# A helical minibinder against a Micrococcales FHA domain

The target, an FHA domain-containing protein from Micrococcales, has this sequence: MSASYTVGRSPQADIHVDDEYASPLHARLYQDDAGQVWVEDLASTNGTFVNDVRAPLGTPVRVGPGDTVRVGRTALPWRP

The starting design is a 70-residue minibinder: MSELDRRLVAMGFSLSYSKEETRRRLKRHARKTERVYERLKRNPKQEALEGFVASILEEYRRLLRGVEAQ

Here is the predicted structure of the unmutated complex.
Amino acid sequence: MSASYTVGRSPQADIHVDDEYASPLHARLYQDDAGQVWVEDLASTNGTFVNDVRAPLGTPVRVGPGDTVRVGRTALPWRP
Amino acid sequence: MSELDRRLVAMGFSLSYSKEETRRRLKRHARKTERVYERLKRNPKQEALEGFVASILEEYRRLLRGVEAQ
């Protein structure tokens, strides 16, 4: 079982963003047993994006080195 | 608009914050992100997620250094 880490505006989020356009608990990040990293939108108001493609609600999207995850207006780049 | 300002905006920061408020927020965000990074380092099966979180942490630290240099 892999741990997940929340991203959001709330002090309770694991990774905090300073962004009024981000939901308090906006998205979660996790790594699966095969070693792939995923982001899943947590029904955010403004959506979660990977390289400008919207992650569908309830559908984890793969994230790799060189990708950027955007929550609200905040870009979280994965620099290789 | 300076390169530092562009990076701050890209990380969700308002350019209307004072330098001290920006610095305080960057420190808080870096500290929270570092806690996640340290948890990931203790579990070698999460190396890829550790790498992504390290990138986020380094961006907050780079911004903090930029603000403190002005």

The site combines strand residues of the target, including Tyr5, Leu29, Val37, Leu76 and Trp78, with the Asp14 to Asp19 loop and Arg79 near the chain's end. Binder helix 2 runs along that loop toward Tyr5, helix 3 lies across the strands, and helix 1 meets target Ala75 and Leu76.

All structures and binding outcomes here are computed, not measured. Each step alters the best design so far, called the template, and is compared with it. Substitutions always refer to the binder.

## 1. Met11His/Gln46Thr

The Met11His/Gln46Thr variant ranks worse than the template and is set aside. In helix 1, Met11 rests against target Leu76; histidine trades this nonpolar contact for hydrogen bonds with target Thr74 and the Ala75 backbone. Loop residue Gln46 skims target Ser2, Ala3, Tyr5 and Gln31, while the shorter threonine reaches only Gln31. Lost packing may outweigh the new bonds, but either substitution could be responsible.

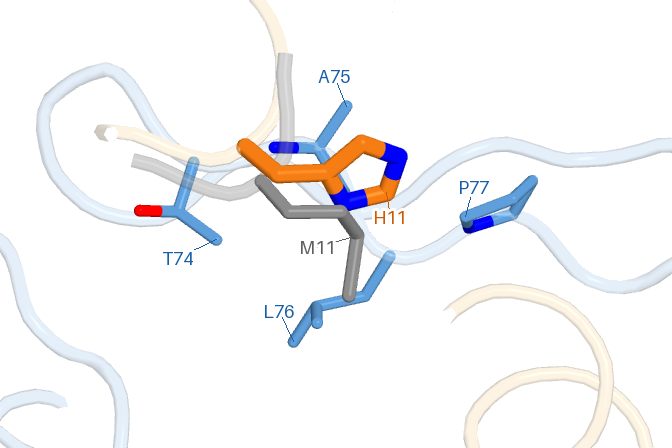
Met11His beside target Thr74, Ala75, Leu76 and Pro77, with the old side chain in gray, the new one in orange and target residues in blue. The close-ups each come from a single predicted structure, whose polar contacts are dashed; the description keeps to bonds found in a majority of the models.

## 2. Ala10Arg

Ala10Arg leaves computed binding about level. This helix 1 position forms a backbone-to-backbone hydrogen bond with target Ala75 before and after the change. Such a bond needs no particular side chain, which probably explains the indifference. The template keeps alanine.

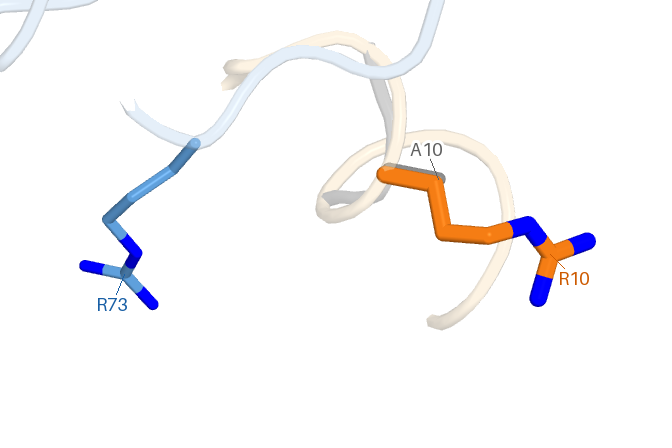
Ala10Arg shown with target Arg73.

## 3. Leu49Tyr/Val53Ile

With Leu49Tyr/Val53Ile, both in helix 3, computed binding goes down sharply. Leu49 nestles among target Tyr5, Leu29, Tyr30 and Val37. Tyrosine loses Val37, although it hydrogen-bonds to the target backbone at Ala3 and Leu29 through Gln31. Isoleucine at position 53 firms up a marginal contact with target Ile15.

Farther away, binder Tyr17 loses its hydrogen bond to target Asp18, and binder Lys32 its bonds to target Pro11 and Ala13. The added bulk may shift how the binder sits. Neither substitution is kept.

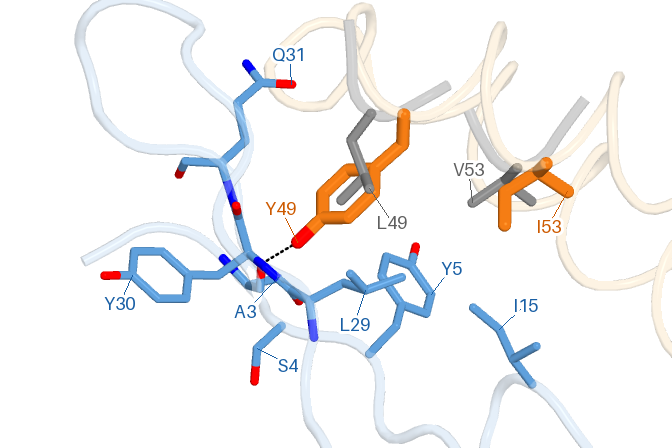
Leu49Tyr/Val53Ile among target Tyr5, Ile15, Leu29, Tyr30 and Gln31.

## 4. Leu40Phe

Leu40Phe is predicted to be damaging, so leucine stays. Either side chain lies against target Tyr5 from the end of helix 2. The ring finds no additional partner, and binder Lys32 loses its hydrogen bond to the backbone of target Ala13. Possibly the larger, stiffer residue nudges the helix.

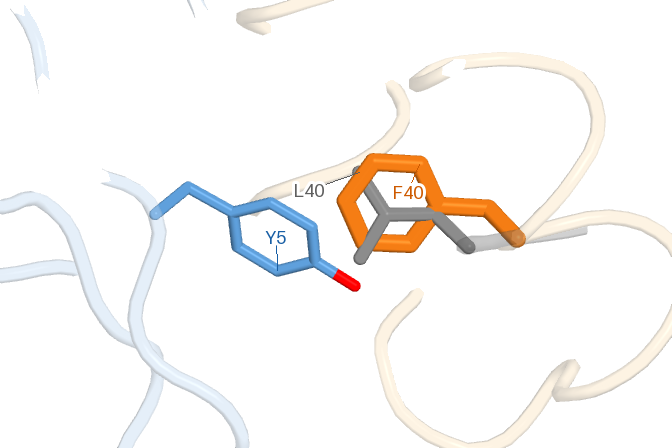
Leu40Phe next to target Tyr5.

## 5. Lys32Ser/Glu58Arg

Lys32Ser/Glu58Arg scores above the template and replaces it. In helix 2, Lys32 reaches the backbone of target Pro11 and Ala13 while touching His16. The compact serine instead bonds to the His16 backbone and sits against Ile15 and His16. In helix 3, Glu58 has no lasting partner, whereas arginine hydrogen-bonds to the backbone of target Arg79.

Binder His29 and Val36 also gain packing with target Val17 and Ile15, respectively, and binder Ser55 bonds to the target Pro77 backbone, though the bond from binder Tyr17 to target Asp18 is lost. A closer fit along the loop and a new anchor for helix 3 are both plausible causes, and their shares cannot be separated.

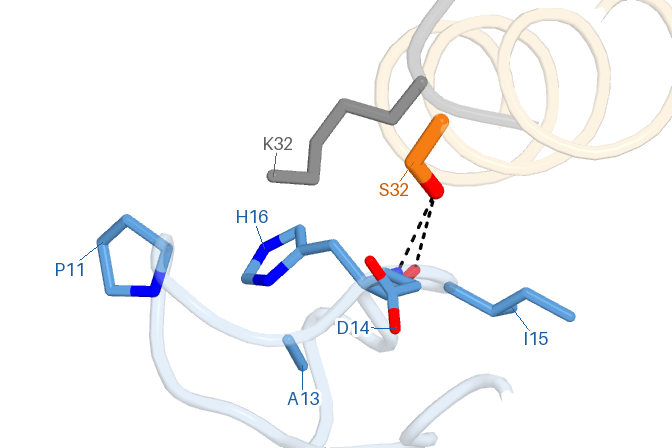
Lys32Ser with target Pro11, Ala13, Asp14, Ile15 and His16.

## 6. Ala10Arg

On the new template, Ala10Arg is predicted to be tolerated, without clear gain. The backbone at position 10 now hydrogen-bonds to target Arg70, whichever residue is present. The long side chain again adds no contact and is not adopted.

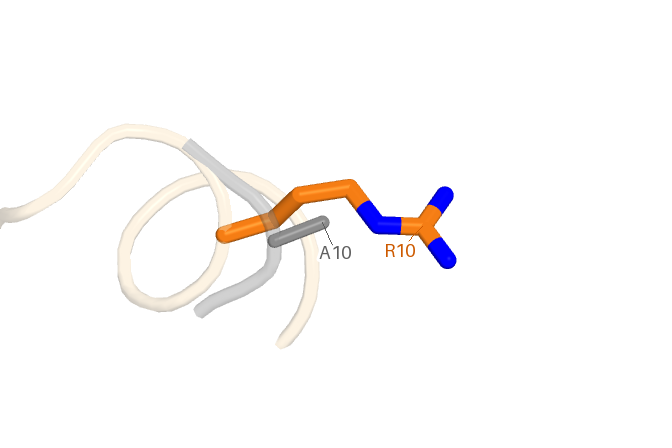
Ala10Arg, with no target residue near enough to be drawn.

## 7. Arg39Trp/Leu49Asn

The pair Arg39Trp/Leu49Asn ranks far lower and is discarded. In helix 2, Arg39 lies on target Tyr5 and forms a salt bridge with target Asp14. Tryptophan spreads over target Met1 through Tyr5 but cannot pair charges, and neighboring binder Leu40 loses its hold on Tyr5.

Asn49 hydrogen-bonds to target Tyr5 and still touches Val37, but gives up Tyr30. The broken salt bridge and the cost of placing an amide in largely nonpolar surroundings could each contribute.

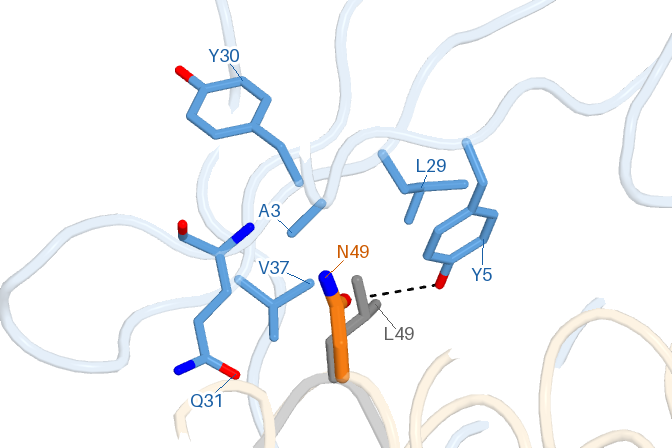
Leu49Asn among target Tyr5, Leu29, Tyr30, Gln31 and Val37.

## 8. Thr33Gly/Tyr60Arg

Computed binding goes down steeply with Thr33Gly/Tyr60Arg, and the template stands. Thr33 grazes target Ile15, while glycine has no stable contact. In helix 3, Tyr60 only brushes target Thr74 through Leu76, and arginine bonds to the backbone of target His16. Binder Arg7 also comes near the like charge of target Arg79.

These modest changes hardly explain so large a drop. Glycine may destabilize helix 2, or the tyrosine may support the binder's own fold.

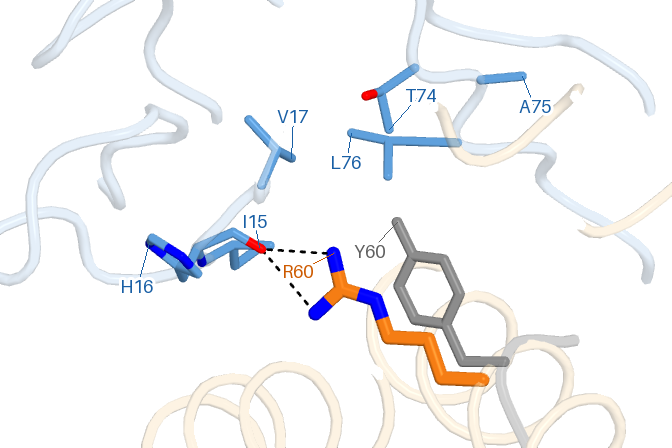
Tyr60Arg with target Ile15 through Val17 and Thr74 through Leu76.

## 9. Ala10Arg/His29Asn

Ala10Arg/His29Asn ranks higher, and both substitutions enter the template. In helix 2, His29 contacts target Val17 and Asp18 and bonds to the Asp18 backbone. The smaller asparagine gives up that bond and settles against His16 and Val17, while binder Phe13 gains contact with Asp18. The backbone bond at position 10 moves from target Arg70 to Ala75.

Because Ala10Arg alone makes little difference on the same template, the gain probably comes from His29Asn, by itself or together with the arginine.

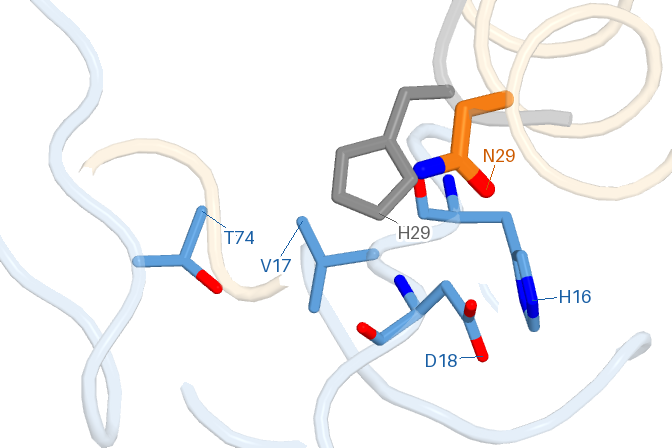
His29Asn beside target His16, Val17, Asp18 and Thr74.

## 10. Leu49His

Leu49His scores below the template and is dropped. Histidine preserves the packing with target Tyr5, Leu29 and Tyr30, and its backbone still bonds to target Gln31, but contact with Val37 disappears. A new bond from binder Tyr60 to the target His16 backbone does not compensate. This single substitution suggests that the patch prefers leucine's branched, nonpolar shape, consistent with steps 3 and 7.

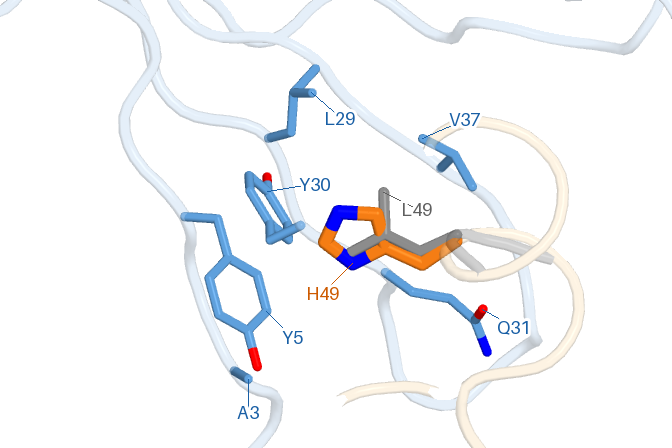
Leu49His with target Tyr5, Leu29, Tyr30, Gln31 and Val37.

## 11. Phe52Gln

Phe52Gln ranks about even with the template. From helix 3, Phe52 contacts a hydrophobic cluster of target Leu29, Val69, Leu76 and Trp78. Glutamine instead lies against target Trp78 and Arg79, hydrogen-bonding to the former and to the backbone of the latter.

Binder Met11, Ser55 and Glu59 gain packing with target Pro77, while binder Ser55 and Arg58 lose their bonds to the target backbone. One set of interactions appears to offset another. Phenylalanine is retained.

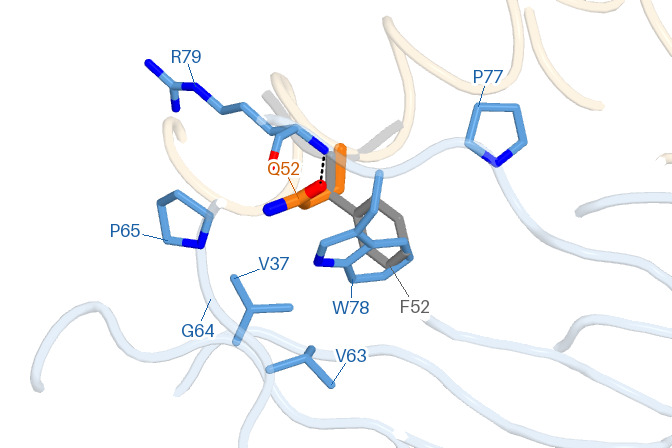
Phe52Gln near target Val37, Val63, Pro77, Trp78 and Arg79.

## 12. Glu47Tyr/Ser55Glu

Glu47Tyr/Ser55Glu, in helix 3, is predicted to be tolerated, but brings no gain and is not carried forward. Position 47 stays at the fringe, near target Gln31. Glu55 keeps serine's contact with target Trp78 and adds packing against Arg79, but the hydrogen bonds from binder positions 55 and 58 to the target backbone are lost. The extra packing may balance that loss.

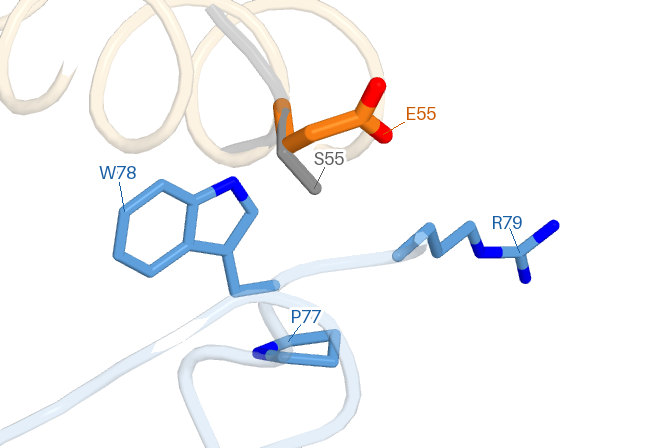
Ser55Glu alongside target Pro77, Trp78 and Arg79.

## 13. Met11Asn/Val36Ile

Met11Asn/Val36Ile ranks lower, leaving the template unchanged. Met11 now only skirts target Thr74 through Pro77, and the asparagine variant bonds to Thr74 through its backbone. In helix 2, Ile36 meets the same target residues as valine: Tyr5, Asp14 and Ile15.

Elsewhere, binder Arg7 approaches target Arg79, and target Asp18 loses contact with binder Phe13 while its backbone gains a bond from binder Asn29. Charge repulsion or crowding at position 36 may matter, but the contacts single out neither substitution.

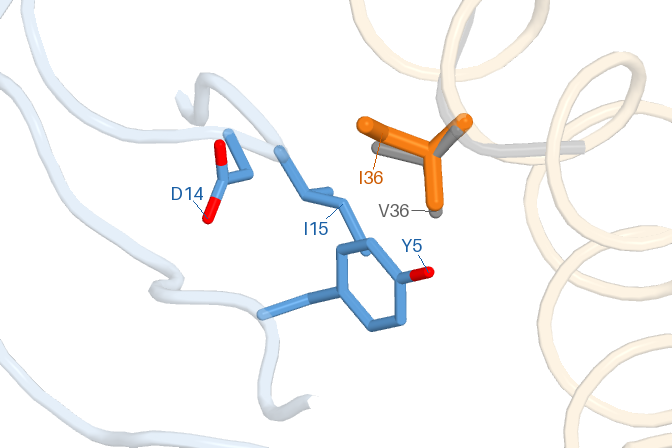
Val36Ile against target Tyr5, Asp14 and Ile15.

## 14. Met11Leu/Phe52Ile

For Met11Leu/Phe52Ile, computed binding goes down, and neither change is kept. Leu11 makes a backbone hydrogen bond to target Thr74. Ile52 touches target Val37 and Trp78 but no longer reaches Leu29, Val69 or Leu76. Binder Leu49 meanwhile loses target Val37, and binder Ser55 loses target Trp78.

Isoleucine may disturb its neighbors without supplying the hydrogen bonds that glutamine offers. However, every variant replacing Met11 also ranks worse, so that position may share the cost.

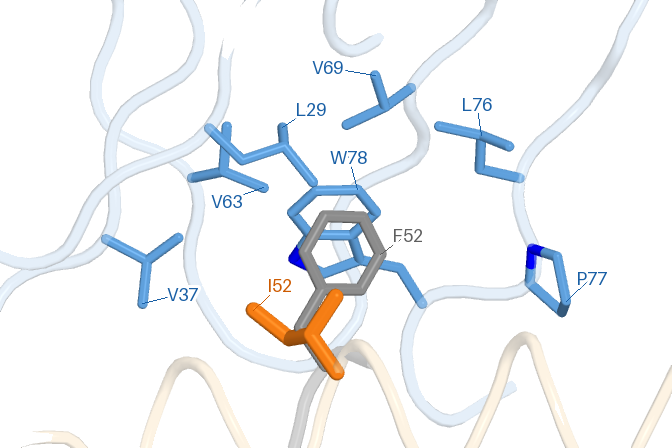
Phe52Ile among target Leu29, Val37, Val69, Leu76 and Trp78.

## 15. Thr33Asp/Glu47Phe

Thr33Asp/Glu47Phe is predicted to be damaging and is set aside. Asp33 makes only glancing contact with target Ile15 and His16, much as threonine does with Ile15, and position 47 remains at the edge of target Gln31. The contacts do not account for the result. Aspartate's weak helix propensity, or its charge near a nonpolar side chain, could be involved.

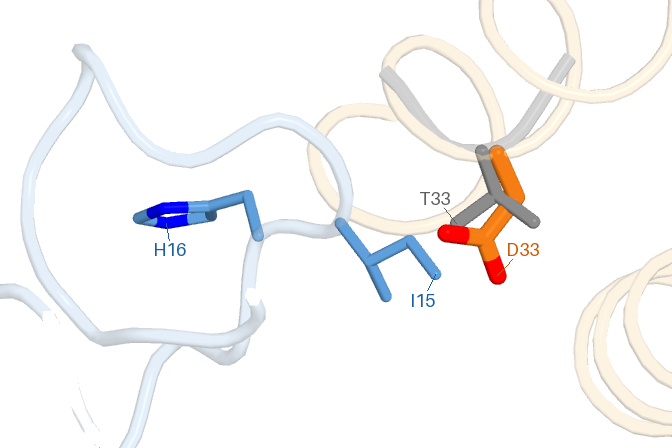
Thr33Asp near target Ile15 and His16.

## 16. Tyr17Trp

With Tyr17Trp, computed binding goes up, and the variant becomes the template. In the loop between helices 1 and 2, Tyr17 scarcely reaches target Asp18. Tryptophan lies against that residue, while binder Phe13 loses contact with it. The broader indole ring probably covers this end of the target loop more effectively.

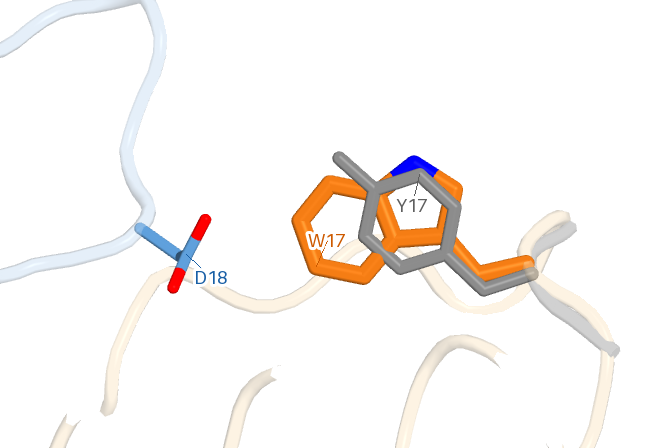
Tyr17Trp beside target Asp18.

## The resulting design and what the target favors

The best design carries Ala10Arg/Tyr17Trp/His29Asn/Lys32Ser/Glu58Arg. It ranks far better than the start, and its interface is predicted with confidence.

Its sequence is: MSELDRRLVRMGFSLSWSKEETRRRLKRNARSTERVYERLKRNPKQEALEGFVASILREYRRLLRGVEAQ

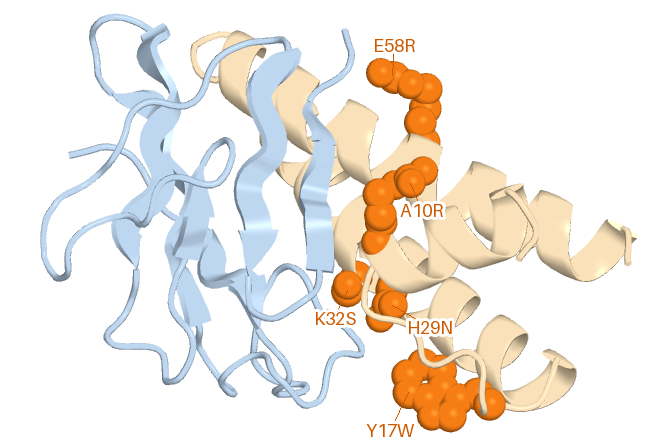
The whole final complex, with the target in pale blue, the binder in pale orange and side chains that differ from the start as orange spheres.

Over the target's strands, the predictions favor nonpolar packing, most clearly from leucine at binder position 49. Binder Val36, Arg39 and Leu40 gather around target Tyr5, with leucine preferred to phenylalanine at 40. Binder Phe52 and Ile56 cover the region around target Leu76, although glutamine is tolerated at 52.

Along the target loop, the predictions favor tryptophan at binder position 17, with binder Arg25 and Arg28 forming salt bridges to target Asp18. The higher-ranking designs also carry small polar residues at binder positions 29 and 32, and an arginine at 58 that joins Ser55 in bonding to the target backbone around Arg79. The evidence for 29, 32 and 58 comes only from paired substitutions. Position 10 binds through its backbone and accepts alanine or arginine.

The predictions argue against polar or aromatic replacements for binder Leu49. Less certainly, because each comes with another change, they disfavor replacing Met11, glycine or aspartate at 33, tryptophan at 39, isoleucine at 36, 52 or 53, and arginine at 60. Added hydrogen bonds alone do not reliably raise predicted binding, particularly where existing packing is lost to make them.